The starting design was a 119-residue nanobody that sat against a helix and the adjoining loop of a bacterial methylated-DNA–protein-cysteine methyltransferase, a DNA repair protein. Every structure and outcome described here was computed, and none came from a binding measurement.

Target sequence: MNKQFEAVYALVRQIPAGKVATYGQIARWLGWDHGARTVGWALRSAPAGVPWHRVVNGRGAISLFDDGEQRLRLESEGICFNALGRIDLKVYGFDGFVKV

Starting nanobody: QVQLQESGGGLVQAGGSLRLSCAASGYTFRNLVMAWYRQAPGKEREFVAAINRSGTTYYADSVKGRFTISRDNAKNTVYLQMNSLKPEDTAVYYCAASRRGGGSSQLYWGQGTQVTVSS

Modelled complex:
Amino acid sequence: MNKQFEAVYALVRQIPAGKVATYGQIARWLGWDHGARTVGWALRSAPAGVPWHRVVNGRGAISLFDDGEQRLRLESEGICFNALGRIDLKVYGFDGFVKV
Amino acid sequence: QVQLQESGGGLVQAGGSLRLSCAASGYTFRNLVMAWYRQAPGKEREFVAAINRSGTTYYADSVKGRFTISRDNAKNTVYLQMNSLKPEDTAVYYCAASRRGGGSSQLYWGQGTQVTVSS
């Protein structure tokens, strides 16, 4: 069990349906310099039930897997993508992380 | 490259049922994530339902309990069973697909099939 990965999952579980957070936001909250890639690696290995689909990059774009499932799950939660395939982080961004 | 062809639309009375089909070609069907969207006149296209490669399903709240998405990998076809239809379900219904390597924000679209629910 990777303790860094478990820390990522604990934060990601806090993101509610209809909201997203960024890789960099999660890394910064954990105190990780340049840790956005590590957050991405953790989410590729996420156990069932971790809402990995709610994590996007700093431009509001999805890039974790390239099979389109992430977009479809986010749209099922009421998130809208613009014409460039990006999510407006001012509308859908989540900033309510708490200590676990 | 993925080609999608919807069928099964039509006119139906409120409370009735209709089954939409979407045949896919141009890619290995079992590797597609399949979805249905709809667009009513004067409104933005909205998500209806999706089914992933393993058969896990997702629904918009407005259709949960009334609509069922399913797939038949042997026939390269996705279905939308629509029960308890309401006039507000009237729309053009679009089949959509996402494939590996096509960009996670890119969807392939069918031409649409009209569903009209009369009161």

Residues are numbered sequentially along each chain, not by an antibody scheme, and belong to the nanobody unless assigned to the target. V33, A35, Y37, A50 and L107 gathered around the target's L72. Nearby, N52 and Y58 hydrogen-bonded to target E69, Y37 did the same with target E75, and F47 lay against target E75 and S76. R53 formed a salt bridge with target D67, while CDR3 ran along the target's D66–G68 loop. Each trial made one or more swaps in the parent sequence, meaning the best design up to that point.

Trial 1 combined Y58L/S98Y/G103Y. Y58 had bonded to target E69 and rested on target R73, S98 had hydrogen-bonded to the backbone of target D67 and G68, and G103 had grazed target D66. Predicted affinity fell sharply, and the variant could not be placed reliably on the target. Lost hydrogen bonds or added bulk in CDR3 might have been responsible, but no single swap could be blamed.

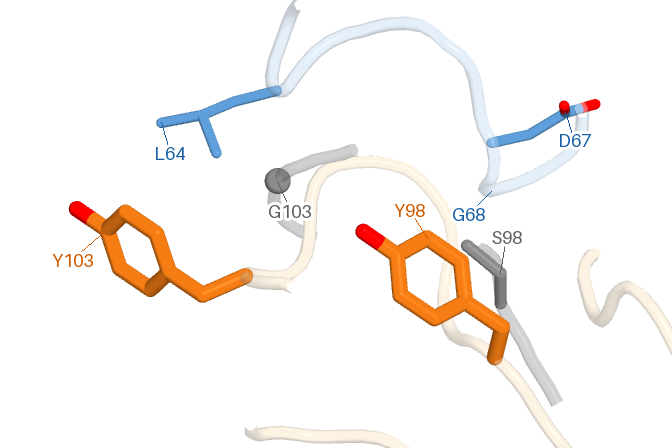
S98Y and G103Y are shown near target L64, D67 and G68, with old side chains in gray, new ones in orange and target residues in blue. Dashes in these pictures mark polar contacts in a single prediction; only those that persist from model to model count as bonds in the text.

Trial 2 made V33N/Y58L/S98Y, again in the starting design. V33 in CDR1 had leaned on target E69 and L72, while Y58 and S98 had the contacts just described. This variant was a far better predicted binder and became the parent sequence. N33 hydrogen-bonded to the backbone of target D67, L58 lay against target L72 and R73, and Y98 covered target G68, R71 and L72. F47 gained contact with target L72 as A35 and Y37 drew away from it, and S104 lost a hydrogen bond to the backbone of target I62.

Glycine leaves room for a ring to lie close to the backbone, so target G68 plausibly suited tyrosine. Yet Y58L and S98Y had also been present in trial 1. The contrast suggested that G103Y was harmful, that V33N was helpful, or both.

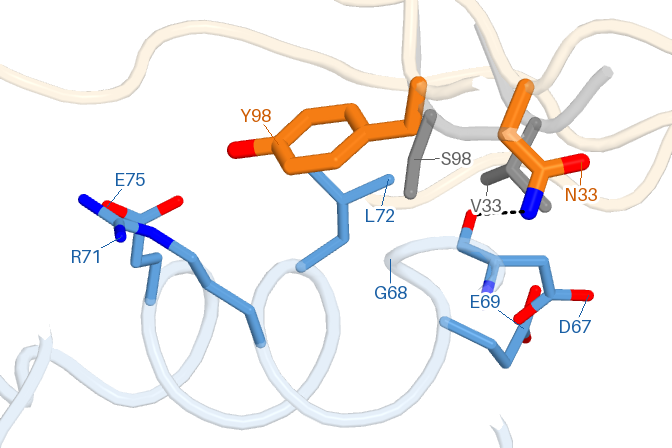
S98Y and V33N are shown with target D67, G68, E69, R71, L72 and E75.

Trial 3 changed a single CDR2 residue with Y59D, where the tyrosine had only brushed target S76. The variant scored below the parent in the prediction. D59 was just as marginal a contact, so the interface did not explain the loss. The tyrosine may have mattered to the nanobody's own structure.

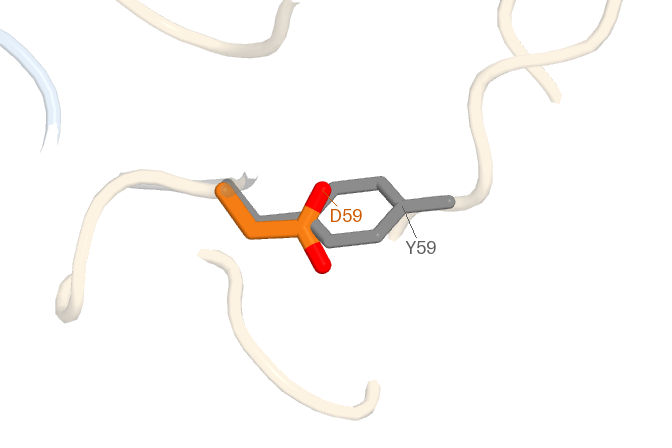
Y59D is shown alone, with no target residue near enough to draw.

Trial 4 introduced N52R/Y59S/G101H. N52 had hydrogen-bonded to target E69, while Y59 and G101 had lightly touched target S76 and D66, respectively. The design was predicted to bind much worse. R52 formed a salt bridge with target E69 but also came close to the positive charge of target R73. S59 stayed peripheral, H101 held no steady contact, and S105 gained a hydrogen bond to the backbone of target G68. Repulsion between the arginines may have offset the salt bridge, although the other swaps could also have done the damage.

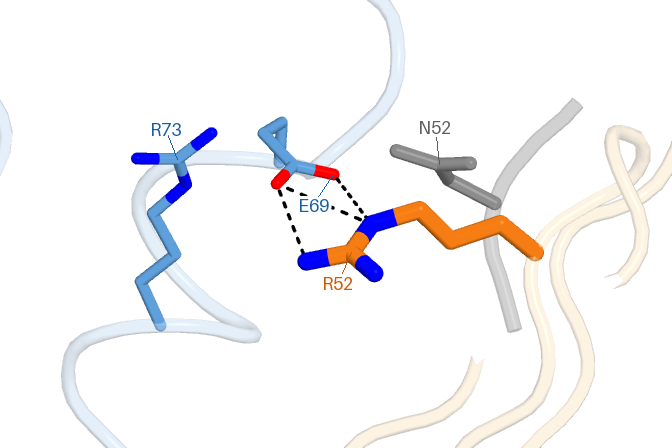
N52R is shown beside target E69 and R73.

Trial 5 paired a peripheral swap with a central one, Y59Q/Y98D. Y59 had skimmed target S76, and Y98 had lain across target G68, R71 and L72. The pair came out far behind in the prediction, with no dependable model of the complex. Replacing a broad ring with a small acid near an acidic stretch of the target was a likely cause, though its share could not be separated here.

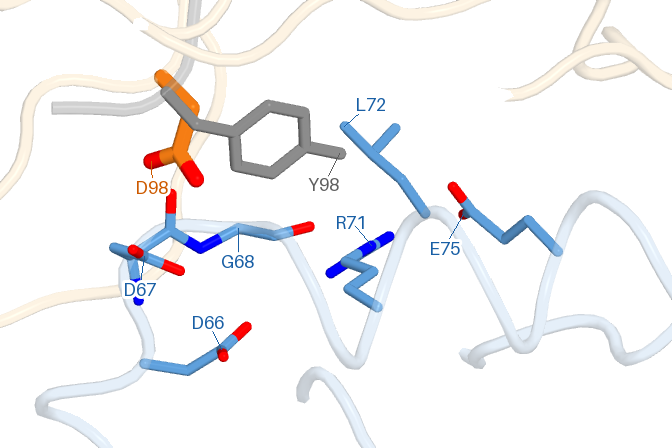
Y98D is shown with target D66, D67, G68, R71, L72 and E75.

In trial 6, A35G/G101Y altered two small residues, A35 at the edge of target L72 and G101 at the edge of target D66. Predicted affinity dropped steeply, and no clear binding arrangement emerged. Glycine at 35 might have loosened its strand, or tyrosine at 101 might have denied CDR3 a backbone shape that glycine allowed.

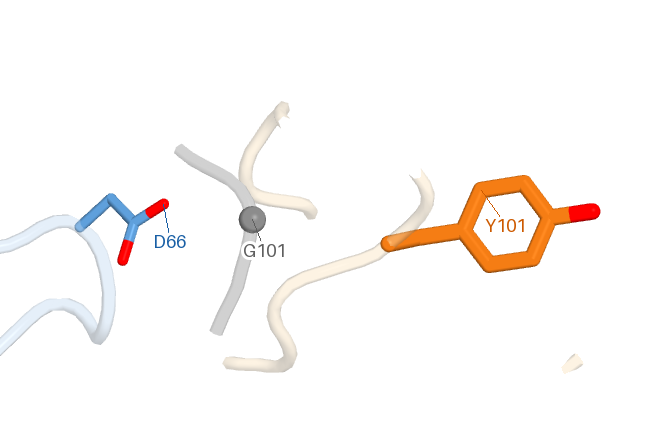
G101Y is shown near target D66, with the variant laid onto the parent's pose.

Trial 7 made Y98D alone, replacing the ring that covered target G68, R71 and L72. The result was a far poorer predicted binder whose position on the target was uncertain. This swap was therefore damaging without any change at 59, probably because it removed packing surface and brought a negative charge toward target D66, D67 and E69.

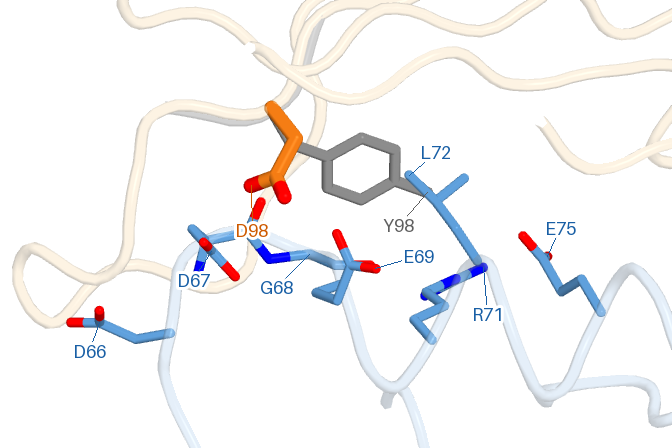
Y98D is overlaid on the parent's pose among target D66–E69, R71, L72 and E75.

Trial 8 enlarged two side chains with A50Y/Y98W. Both old residues had touched target L72, and Y98 had also reached target G68 and R71. The variant scored far below the parent in predicted binding and gave no trustworthy pose. Crowding around the target leucine was a reasonable inference, with either ring a possible source.

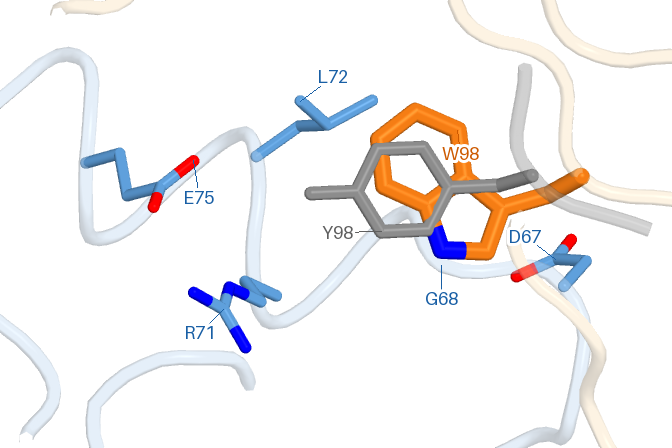
Y98W is shown with target D67, G68, R71, L72 and E75.

Trial 9, N33S/L58Y, returned the original tyrosine to position 58. N33 had bonded to the backbone of target D67, and L58 had rested on target L72 and R73. Predicted affinity was essentially unchanged, and the parent sequence was kept. S33 made only glancing contact with target D67 and L72, and F47 lost its contact with that leucine. Y58, however, hydrogen-bonded to target E69 and spread over target L72, R73 and S76. Gains and losses may have cancelled, or both positions may simply have tolerated these alternatives.

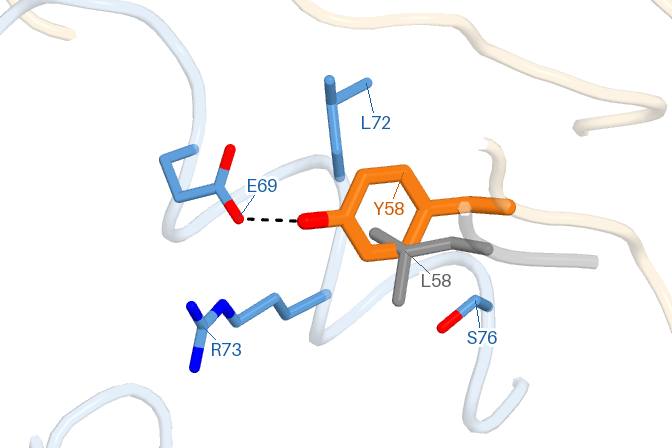
L58Y is shown against target E69, L72, R73 and S76.

Trial 10 brought in A50I/G101K. The methyl group of A50 had met target L72, and G101 had just reached target D66. This design was predicted to bind far worse, and its contacts could not be assigned with confidence. As in trial 8, a larger residue at 50 may not have fitted, but the loss of glycine at 101, shared with trials 4 and 6, was an equally possible cause.

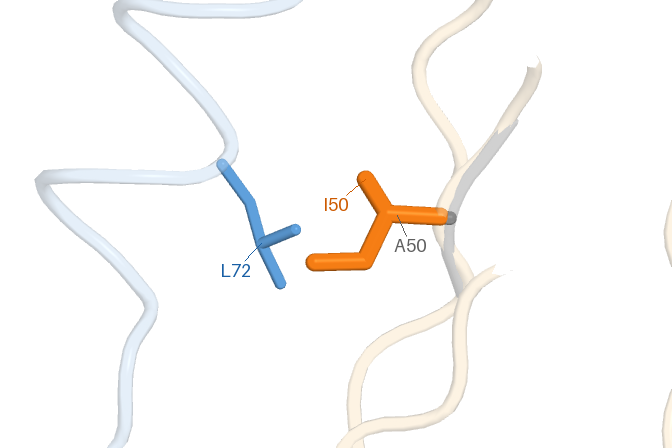
A50I is shown beside target L72, with the variant placed in the parent's pose.

Trial 11 touched all three CDRs with N33K/N52Y/Y98R. The asparagines had hydrogen-bonded to the target's D67 backbone and to its E69, and Y98 had covered target G68, R71 and L72. Predicted affinity fell a long way, leaving no well-defined complex. Although the site was rich in acids, added positive charge apparently could not make up for disturbing two short polar contacts and an aromatic one.

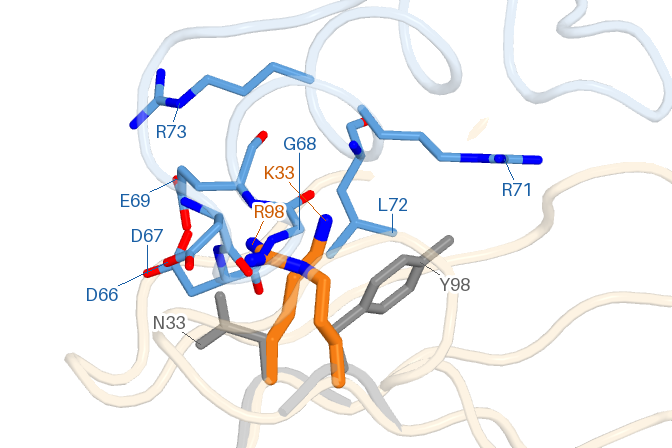
Y98R and N33K are overlaid on the parent's pose near target D66–E69 and R71–R73.

Trial 12, Y98F, removed only the hydroxyl from the ring lying on target G68, R71 and L72. The variant came out far behind in the prediction. F98 still lay against the same residues, so the packing contacts did not account for the loss. The comparison pointed to a role for the hydroxyl, perhaps in a polar interaction at the edge of the patch.

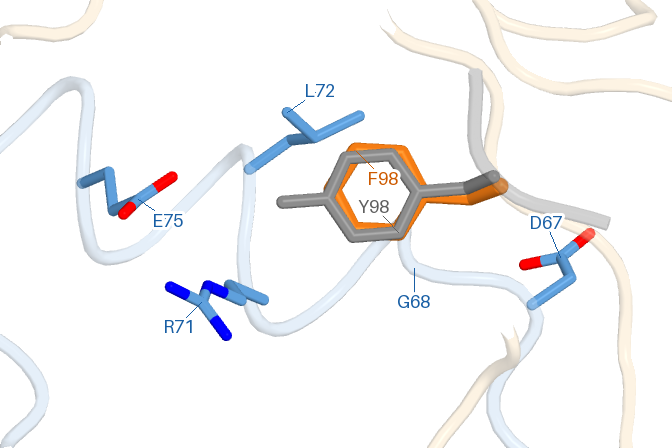
Y98F is shown with target D67, G68, R71, L72 and E75.

Trial 13 applied Y98W by itself to the same tyrosine over target G68, R71 and L72. Tryptophan gave a much poorer predicted binder with no settled placement. Aromatic character alone was evidently insufficient, and the larger ring system, which also lacked the hydroxyl, may have been hard to accommodate.

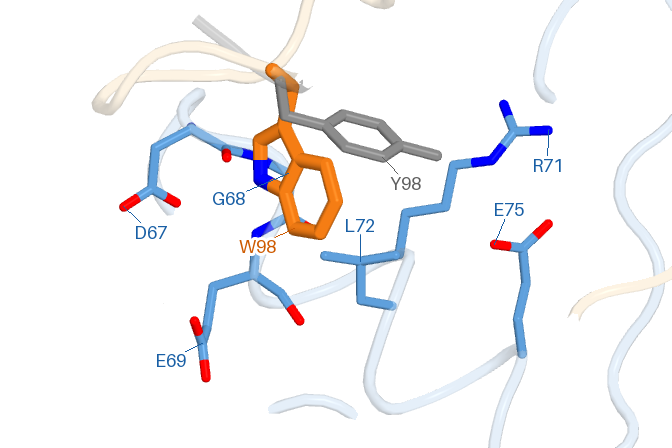
Y98W is laid onto the parent's pose beside target D67–E69, R71, L72 and E75.

Trial 14 added two methyl groups through A35V, at a position that had scarcely reached target L72. Predicted affinity fell heavily, and the complex could not be modelled with confidence. A faint contact did not necessarily mean spare room, since the branched valine may have crowded neighbouring nanobody side chains that shaped the binding surface.

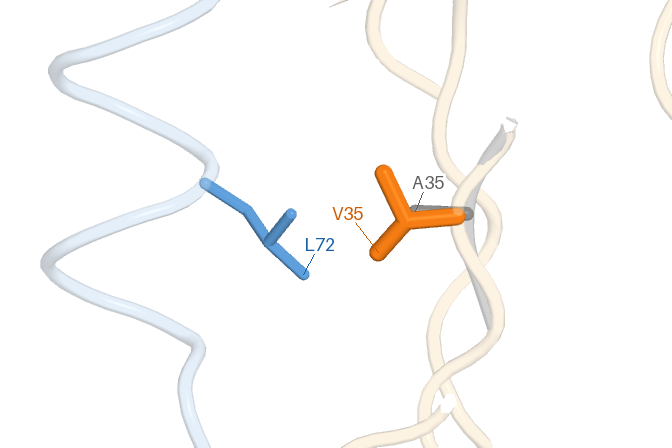
A35V is shown near target L72, with the variant superimposed on the parent's pose.

Trial 15 used Y98Q to put a neutral polar side chain where the ring had met target G68, R71 and L72. It scored far below the parent in the prediction and yielded no reliable arrangement. Together with the other swaps at 98, this suggested that the site favored tyrosine's particular combination of a flat ring and a polar tip.

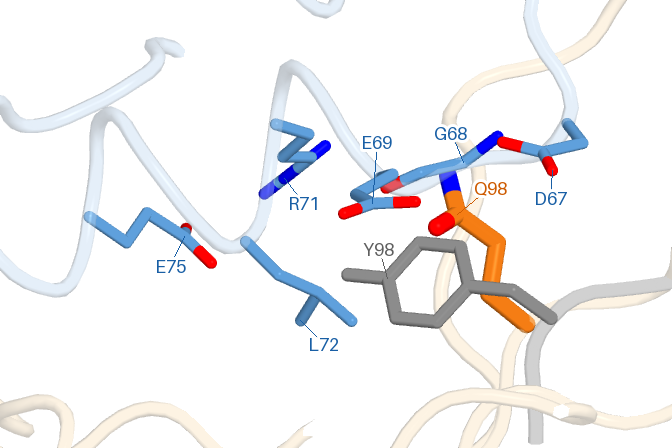
Y98Q is shown among target D67–E69, R71, L72 and E75.

Trial 16 made S105A in CDR3, where the parent's serine had no consistent contact with the target. Predicted affinity rose, and the swap entered the parent sequence. A105 rested against target D67, and its backbone hydrogen-bonded to the backbone of target D66. Because serine could in principle make that same bond, alanine probably acted by favoring a loop position closer to the target.

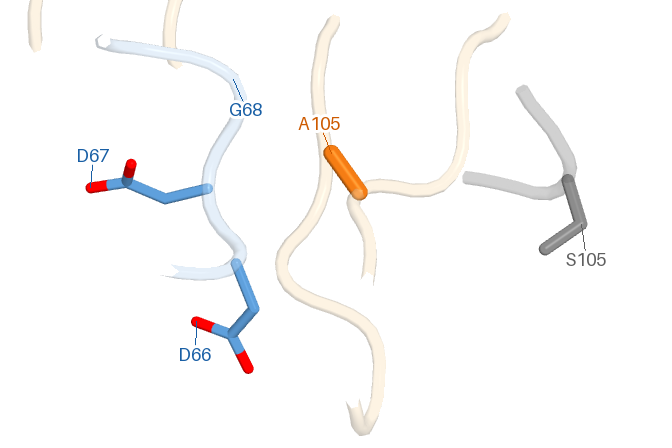
S105A is shown with target D66, D67 and G68, with the earlier nanobody laid onto the variant's pose.

Trial 17 changed CDR2 with N52T/T57E. N52 had hydrogen-bonded to target E69, whereas T57 had made no lasting target contact. The variant was predicted to bind better, and both swaps were retained. T52 pressed against target E69 without the hydrogen bond, and E57 still had no steady partner on the target. These contacts did not readily explain the gain, which may have reflected loop shape or longer-range electrostatics and could not be credited to either swap alone.

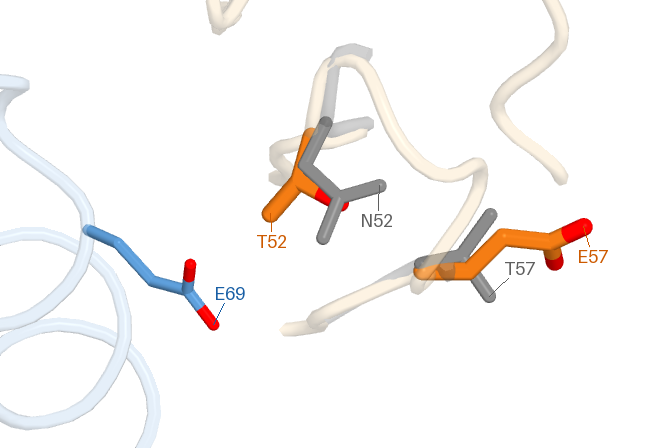
N52T and T57E are shown with target E69.

The best design overall carried V33N/N52T/T57E/Y58L/S98Y/S105A and was a far better predicted binder than the starting nanobody.

Final nanobody: QVQLQESGGGLVQAGGSLRLSCAASGYTFRNLNMAWYRQAPGKEREFVAAITRSGTELYADSVKGRFTISRDNAKNTVYLQMNSLKPEDTAVYYCAAYRRGGGSAQLYWGQGTQVTVSS

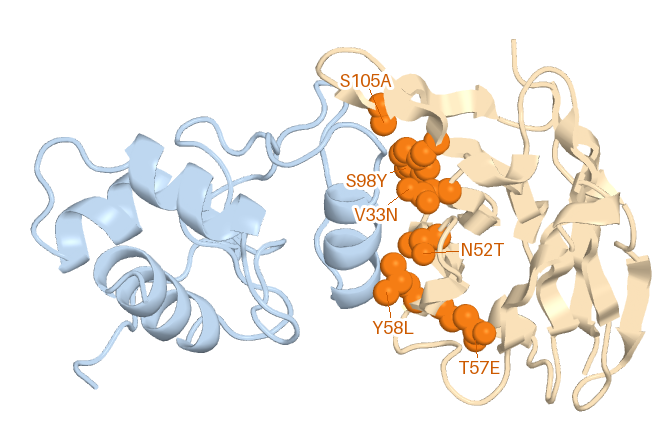
The whole final complex is shown with the target in pale blue, the nanobody in pale orange and the side chains that differ from the start as orange spheres.

Its interface was modelled with confidence. Y98 now hydrogen-bonded to target R71 as well as packing against it, offering a possible explanation for the value of its hydroxyl. Target D66 was held by a salt bridge from R100 and by hydrogen bonds from the backbones of G101, G103 and A105.

The predictions thus favored a binder that enclosed target L72 with F47, a small A50, L58 and Y98, while Y37 bonded to target E75. Tyrosine at 98 was the clearest preference, since phenylalanine, tryptophan, glutamine and aspartate each caused a large predicted loss. Around that core they favored compact polar residues at 33 and 52, with T52 tested only alongside E57, and alanine at 105 against the target's acidic loop. Tyrosine at 58 was tolerated together with serine at 33. The swaps to avoid included valine at 35 and aspartate at 59. On the weaker evidence of combined swaps, the predictions also disfavored bulk at 50, large residues in place of G101 or G103, and long positive side chains at 33, 52 or 98, even though the target offered acids nearby.